The most distinctive residue of this site is a tryptophan on a target helix, an aromatic surface beside two other helix residues, a tyrosine and an arginine. Nearby, serines and lysines line a second helix and the turn before it, and a loop with four glycines in a row offers mostly bare backbone. The target is the molybdenum-pterin-binding protein MopB from Bacteroidota, and the binder is a 75-residue helical miniprotein. The structures and the effects on binding described here are presumably reasonable guesses from a prediction model; nothing was measured.

Target sequence: MTKRQKYRIDCRIWIVGENGTFLGAGRVKLMQEIGKWGSISKAAKKLGMSYRKAWESVEAINMEAEKPLVVKTSGGKGGGGAILTLEGKKAIKNYLRIVKNTEVYITKQLQTF

Starting binder sequence: SGPADIFSEAFTPGEEDYILNFIFSGASLEEIQAFVARLKESATPAQRAVLERFERKYLSSEEALERFKELEARQ

In silico complex, binder last:
Amino acid sequence: MTKRQKYRIDCRIWIVGENGTFLGAGRVKLMQEIGKWGSISKAAKKLGMSYRKAWESVEAINMEAEKPLVVKTSGGKGGGGAILTLEGKKAIKNYLRIVKNTEVYITKQLQTF
Amino acid sequence: SGPADIFSEAFTPGEEDYILNFIFSGASLEEIQAFVARLKESATPAQRAVLERFERKYLSSEEALERFKELEARQ
């Protein structure tokens, strides 16, 4: 039986691409909300961020990706929207797996502290 | 949240995305003024009121438009 830890480790993980940050916790949350609501505006409101910050984050994510992770749907005047691509869904899964596996590993390192 | 939230008073999320993407994609003040004028041609009364408030507050000058964009950046 493992003893209960006195300490815990907090970590923050972001993936860096050729021109800057690609993905981190905040951007993945934004992508999850875009996938849920189909709209950058609504996702931004749910996260308490401005439309501009959400829009710029999507542009930055897509710039670092090999293929777009979020695409804006053309609705014309009647409305737009946004969807996650297949690549966007995979990127979310991969990021969350990296975080989970890292947290498990570093938590084990505290057992001998 | 930010000054762009004014559009949610009368527009669906998809309509907000359409409007805001145009504003933030590099359009000039004149282009945004023309865009809003076109939106008003088919707007409901509630939509027209929101668009007219946006025009008065943020499209009266380059300085006003820049203020809108700066306030959005702070959120």

The tryptophan is Trp55, its neighbors are Tyr51 and Arg52, and the glycines are Gly78 to Gly81. In the starting design, the binder's second helix supplies most of the interface. Its Asp17 faces target Ser39 and Ser41, its Glu16 forms a salt bridge with target Lys45, and its Phe24 lies against Tyr51, Arg52 and Trp55. The binder's fifth helix adds Glu72 and Ala73 near Arg52. This design is the first reference.

The first variant carries two neighboring replacements on the second helix, Asp17Tyr and Tyr18Trp. In the reference, the Asp17 side chain hydrogen-bonds to Ser39 and Ser41 and to the backbone of Ile40 and Ser41, while Tyr18 rests on target Gly76 and Lys77. The variant ranks far worse, and the reference stays. The model gives neither new side chain a reliable position. A likely reason is that tyrosine, bulky and uncharged, cannot stand in for a compact carboxylate among the serines, though the pair doesn't show how much Tyr18Trp contributes.

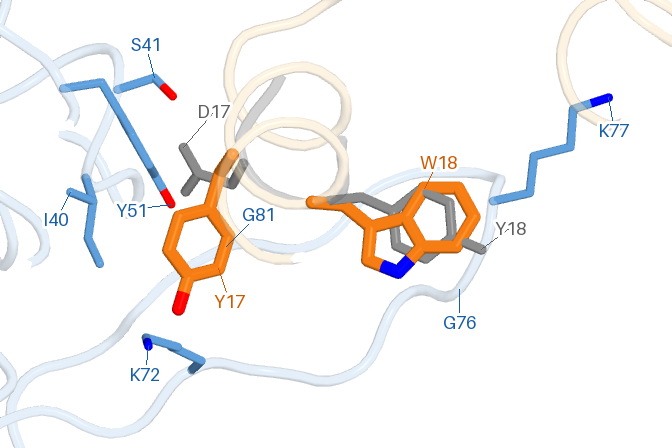
Asp17Tyr and Tyr18Trp, laid onto the reference's pose, near target Ser41, Lys77 and Gly81; the old side chains are gray, the new ones orange and the target's residues blue. In every panel, a dashed line is a polar contact in that particular model; the text goes by what most predictions agree on, which may be fewer bonds.

Next come Phe24Ile, on the second helix, and Lys69Arg, on the fifth. Phe24 covers Tyr51, Arg52 and Trp55, and Lys69 hydrogen-bonds to Arg52 through its own backbone. By the model, this variant is about as likely to bind as the reference, which is kept. Ile24 still touches all three target residues, while Arg69 has only marginal contact with Arg52, and the hydrogen bond from the backbone of binder Asn21 to Tyr51 disappears. Isoleucine is also hydrophobic, which may be why it serves here.

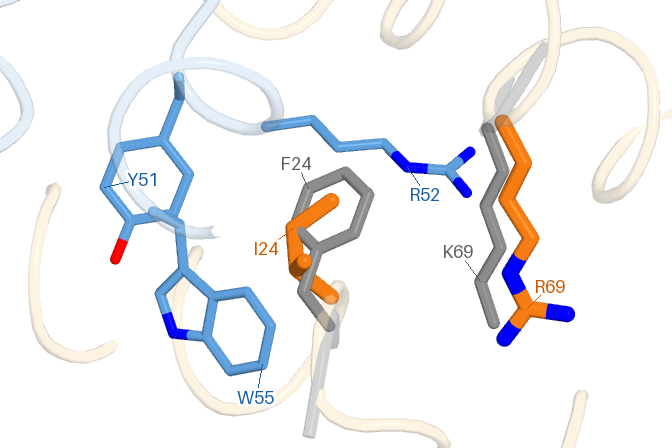
Phe24Ile and Lys69Arg near target Tyr51, Arg52 and Trp55.

Position 17 returns in a variant with Asp17Ser and Phe24Leu. The reference residues make the contacts already described: Asp17 with the serine-rich turn, Phe24 with the aromatic patch. Predicted binding is much weaker, and the reference stands. Neither new side chain is placed with confidence. Serine is polar but shorter than aspartate and carries no charge, so it probably cannot replace all of those hydrogen bonds. Leu24 may share the blame, since the two replacements were not separated.

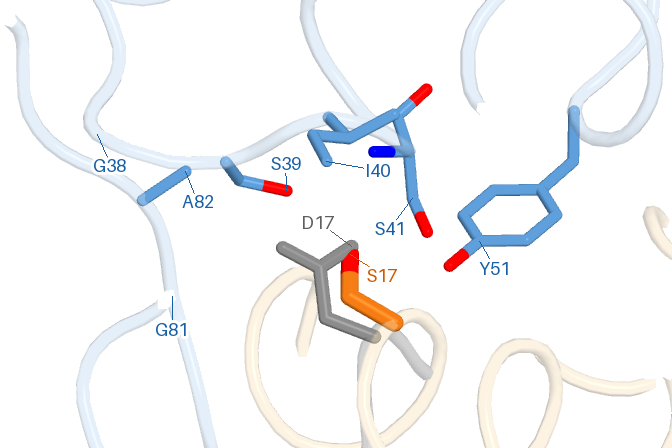
Asp17Ser, laid onto the reference's pose, near target Ser39, Ile40, Ser41 and Gly81.

At the end of the binder, Ala73Arg and Gln75Tyr are combined. Ala73 packs against Arg52, and Gln75 against target Ser50. The pair is computed to be neutral, so the reference does not change. Arg73 gains a salt bridge with target Glu56 but also sits close to Arg52, another positive charge; attraction and repulsion may roughly cancel. Tyr75 forms a backbone-to-backbone hydrogen bond with Ser50, and Tyr18 now also touches Gly79.

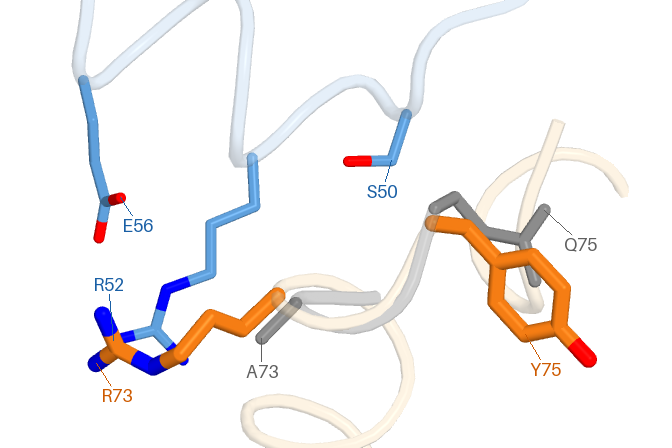
Ala73Arg and Gln75Tyr near target Ser50, Arg52 and Glu56.

Arg38Tyr and Glu72Arg come together in the following variant. Arg38, on the third helix, has no lasting contact with the target. Glu72 packs on Arg52, its side chain hydrogen-bonds to the backbone of Tyr51 and Arg52, and its own backbone bonds to Ser50. The combination is predicted to be very harmful and is dropped. No dependable position emerges for either new residue. Exchanging a negative charge for a positive one beside Arg52 is a plausible cause, but Arg38Tyr cannot be excluded.

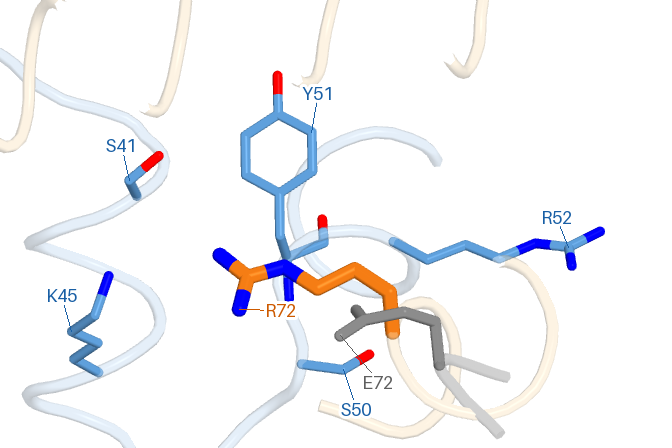
Glu72Arg, laid onto the reference's pose, near target Ser50, Tyr51 and Arg52.

Pro13Leu is a single replacement at the start of the second helix, where Pro13 lies against target Lys42. The variant is less likely to bind, by the model, and Pro13 is retained. Leu13 has no trustworthy placement, so the contacts don't explain the loss.

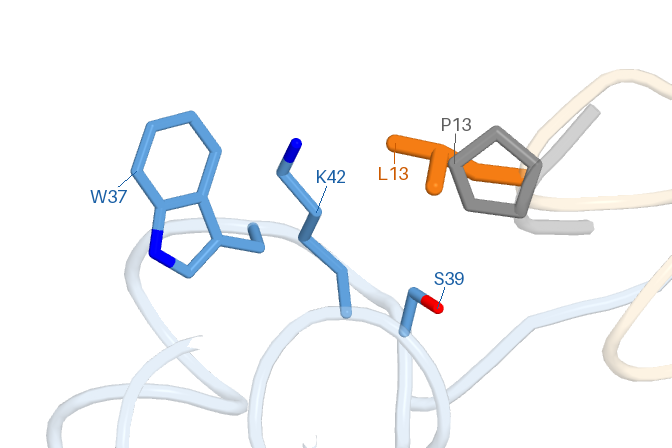
Pro13Leu near target Trp37, Ser39 and Lys42.

One residue along, Gly14Asn gives a side chain to a position that had none. Gly14 meets Gly80 through a backbone-to-backbone hydrogen bond. The variant ranks far better and becomes the new reference. Asn14 preserves that bond, adds one from its side chain to the backbone of Gly80, and packs on Gly79 and Gly80. The likely benefit is a small polar group that can use the exposed backbone of a glycine loop.

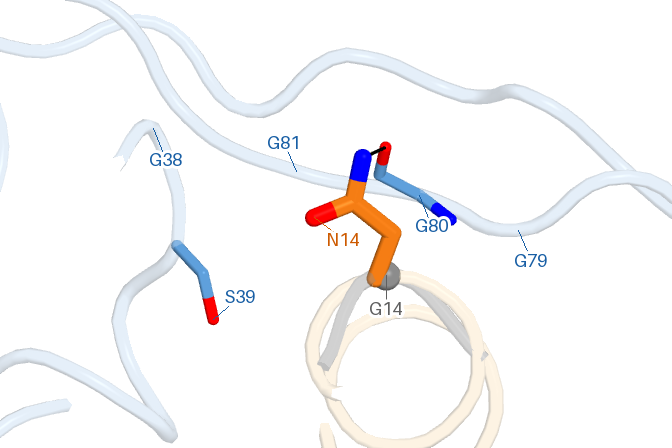
Gly14Asn near target Gly79, Gly80 and Gly81.

The same position is then changed by Asn14Gln, along with Ser25Phe farther down the helix. Asn14 has the Gly80 contacts just described, and Ser25 only grazes Trp55. This variant is computed to be highly unfavorable, so Asn14 and Ser25 remain. Gln14 bonds instead to the backbone of target Trp37 and Gly38, and packs on Gly80 and Gly81. Phe25 does pack on Trp55, and binder Asp5 gains a salt bridge with Lys45. However, Asn21 loses its hydrogen bonds to Tyr51 and Trp55, and Phe24 loses Tyr51. The added bulk may disturb the fit, but the pair leaves open which residue is responsible.

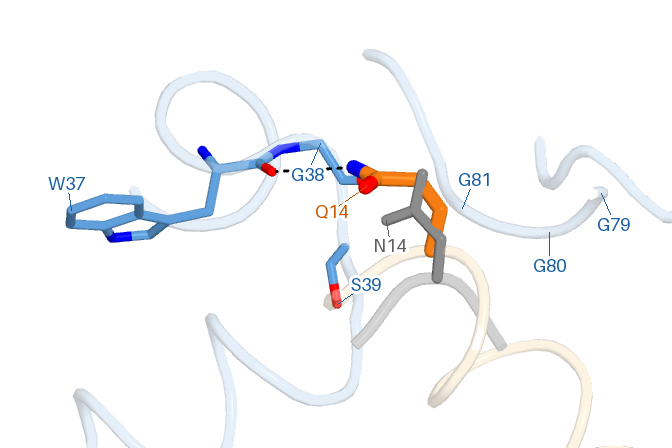
Asn14Gln near target Trp37, Gly38, Gly80 and Gly81.

Gln75Asn shortens the last side chain of the binder, which packs on Ser50. Its predicted effect is negligible, and Gln75 stays. Asn75 makes the same contact, as might be expected from a similar, slightly smaller amide.

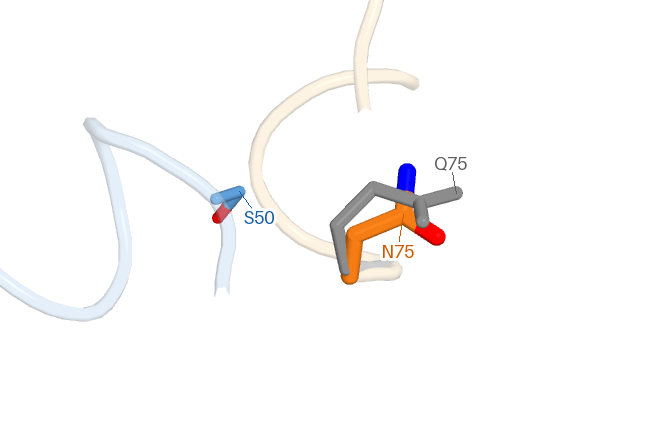
Gln75Asn near target Ser50.

Gly2Leu lies in the loop at the other end of the chain, where Gly2 has no steady contact with the target. The variant is predicted to be helpful, and Leu2 is carried forward. It packs on Ser50, although the Glu72 side chain loses its hydrogen bonds to the backbone of Tyr51 and Arg52. The new hydrophobic contact probably outweighs that loss.

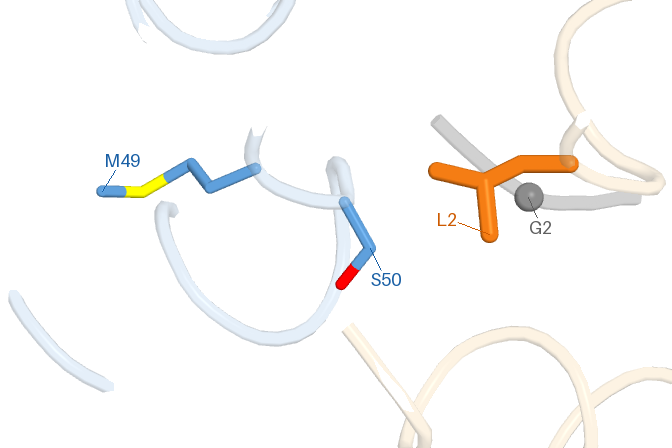
Gly2Leu near target Met49 and Ser50.

Phe24Trp and Gln75His are tested together, on the aromatic patch and beside Ser50. Phe24 touches Tyr51, Arg52 and Trp55; Gln75 touches Ser50. The variant ranks about level with the reference, which remains in place. Trp24 keeps all three contacts, as another large aromatic plausibly would. His75 makes only slight contact with Ser50, the Glu72 backbone loses its bond to Ser50, and binder Ser8 gains one to Lys45.

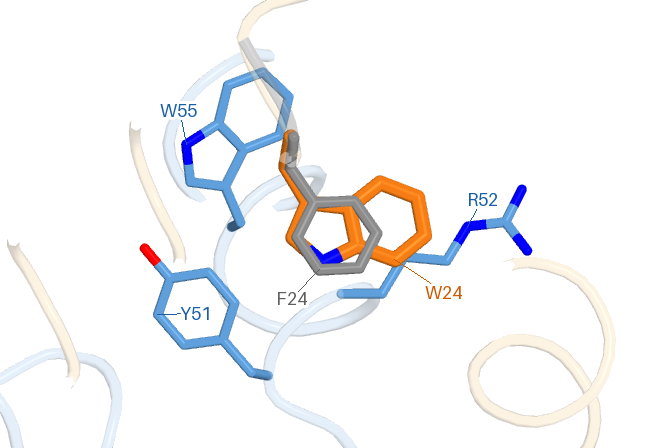
Phe24Trp near target Tyr51, Arg52 and Trp55.

Phe35Glu, on the third helix, is paired with Lys69Phe, on the fifth. Phe35 has no steady target contact, and Lys69 has its backbone hydrogen bond to Arg52. Predicted binding is stronger, and both replacements enter the reference. Glu35 still makes no steady contact, and Phe69 only brushes Arg52. Elsewhere, Glu15 now packs on Gly78, while Asn14 loses Gly79 and Tyr18 loses Lys77 and Gly79. These contacts don't account for the gain, nor do they show which replacement matters.

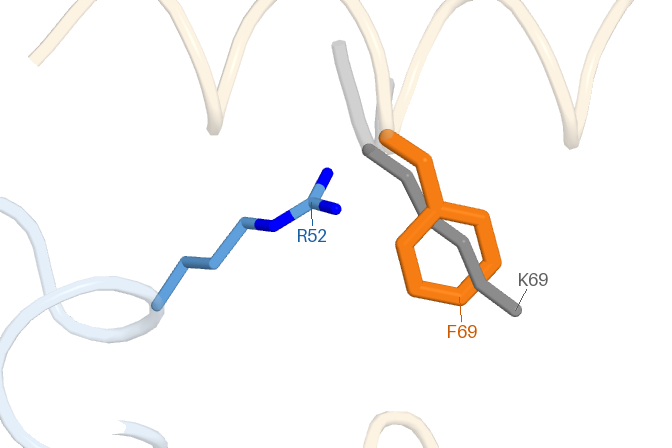
Lys69Phe near target Arg52.

Glu15Ile changes a residue of the second helix that packs on Gly78. The variant is less favorable, by the model, and Glu15 is kept. Ile15 still packs on Gly78 and Tyr18 regains Gly79, but Glu72 no longer packs on Arg52. That distant loss may contribute; the contact at position 15 itself explains nothing.

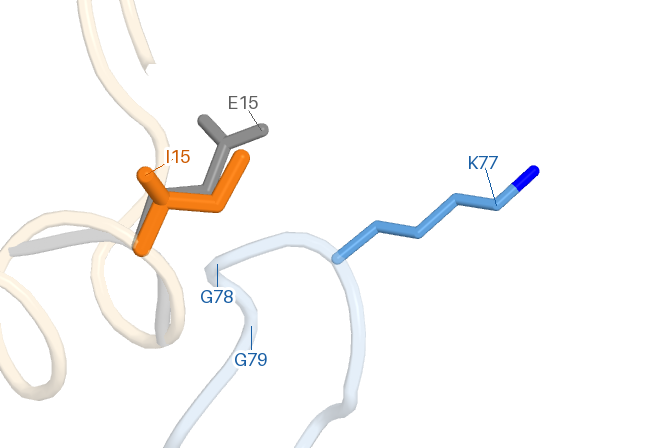
Glu15Ile near target Lys77, Gly78 and Gly79.

Glu72Ala tests the fifth helix with a single replacement. In the current reference, Glu72 packs on Arg52. Without it, the binder is much less likely to bind, by the model, so Glu72 stays. Ala72 makes only faint contact with Ser50 and Arg52. Alanine has neither the length nor the negative charge to partner an arginine, which probably explains the drop.

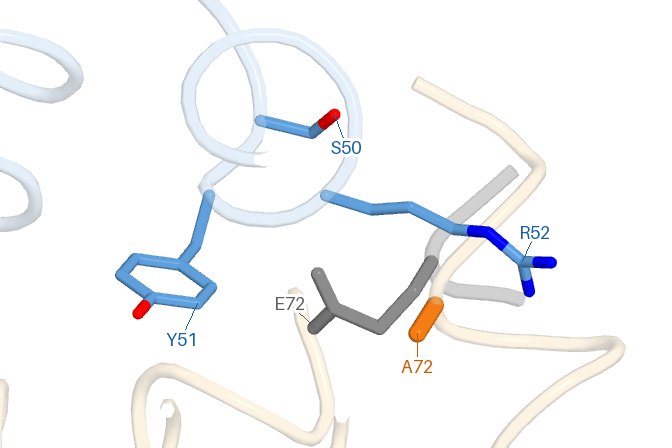
Glu72Ala near target Ser50, Tyr51 and Arg52.

Ala49Glu, on the fourth helix, is joined by Gln75Asp. Ala49 has no steady target contact, and Gln75 now has only slight ones with Met49 and Ser50 of the target. The pair is computed to be favorable, and both residues are carried forward. Glu49 remains without steady contact, while Asp75 lightly touches Ser50 and Lys53. A negative charge near Lys53 may help, but the contact is weak and the two effects are not separated.

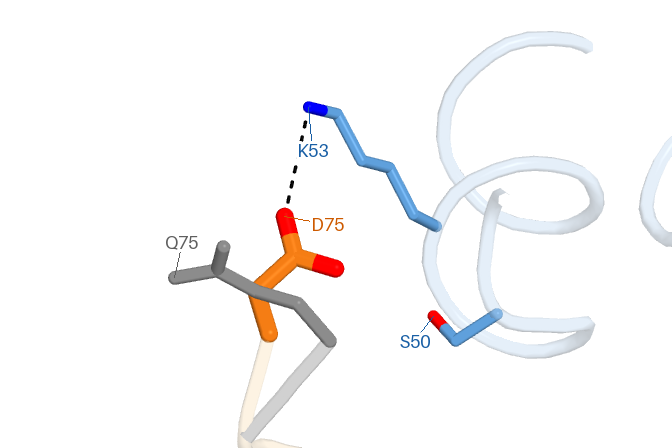
Gln75Asp near target Ser50 and Lys53.

Leu2Ala trims the loop residue that packs on Ser50. The variant ranks worse, and Leu2 is retained. Ala2 has no steady contact with the target, so the smaller side chain is probably too short to cover Ser50.

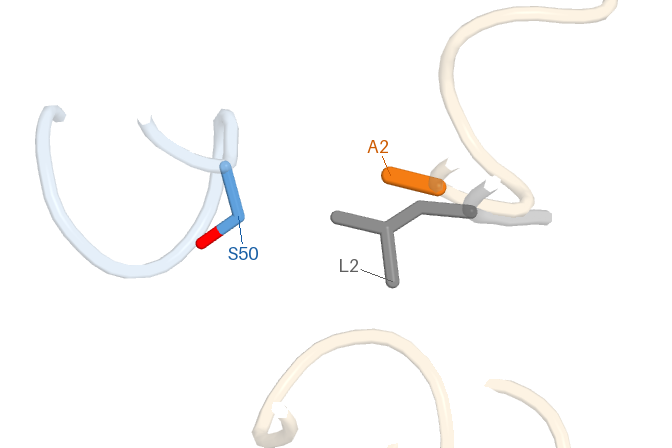
Leu2Ala near target Ser50.

Asn14Asp exchanges an amide for a carboxylate of nearly the same size. In the current reference, Asn14 packs on Gly80 and shares the backbone-to-backbone hydrogen bond with it. The replacement is predicted to be harmful, and Asn14 stays. Asp14 keeps both contacts, and Asp17 even gains a bond to the backbone of Gly81, so the contacts don't explain the result. The added charge may simply suit this spot less well than a neutral amide.

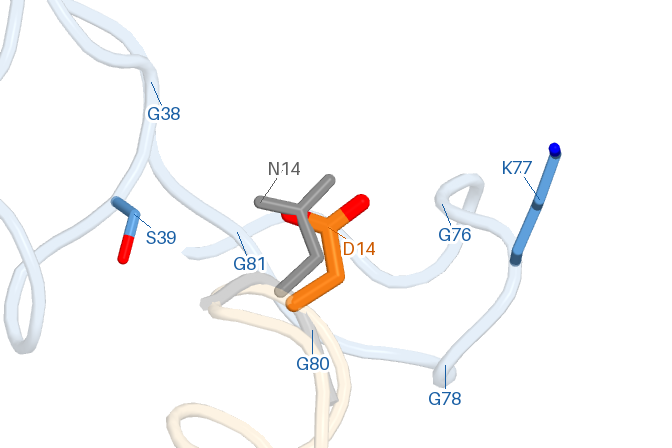
Asn14Asp near target Gly78, Gly80 and Gly81.

The overall best is therefore the reference carrying Gly2Leu, Gly14Asn, Phe35Glu, Ala49Glu, Lys69Phe and Gln75Asp, which the model ranks far better than the starting design.

Final binder sequence: SLPADIFSEAFTPNEEDYILNFIFSGASLEEIQAEVARLKESATPAQREVLERFERKYLSSEEALERFFELEARD

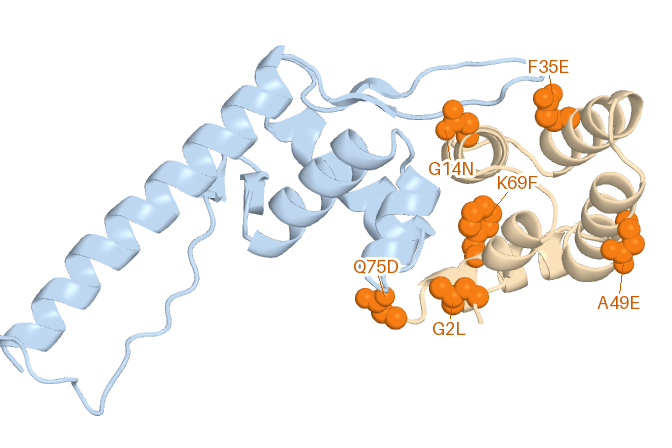
The whole final complex, with the target in pale blue, the binder in pale orange, and the side chains that differ from the start, at positions 2, 14, 35, 49, 69 and 75, as orange spheres.

For this target, the predictions favor a second helix that starts with Pro13 and places a small, neutral amide at position 14 against Gly80. There, asparagine outranks both glycine and aspartate in single replacements; glutamine fared badly only alongside Ser25Phe. Glu15 is preferred to isoleucine. Asp17 appears to be central to the turn at Ser39 to Ser41, since both variants that lack it rank far worse, although each also carried a second replacement. Position 24 needs a hydrophobic side chain for Tyr51, Arg52 and Trp55, and phenylalanine, isoleucine and tryptophan all look acceptable there.

On the fifth helix, a long, negatively charged residue at position 72 suits Arg52. Alanine is clearly disfavored, and arginine probably is too. At position 2, leucine reaches Ser50 where glycine and alanine do not. Position 75 is tolerant, and aspartate there belongs to a favorable pair. The gains that came with changes at positions 35, 49 and 69 remain unassigned. What the predictions advise against is removing the acidic residues that face the serines and Arg52, adding charge at position 14, and trimming the leucine that covers Ser50.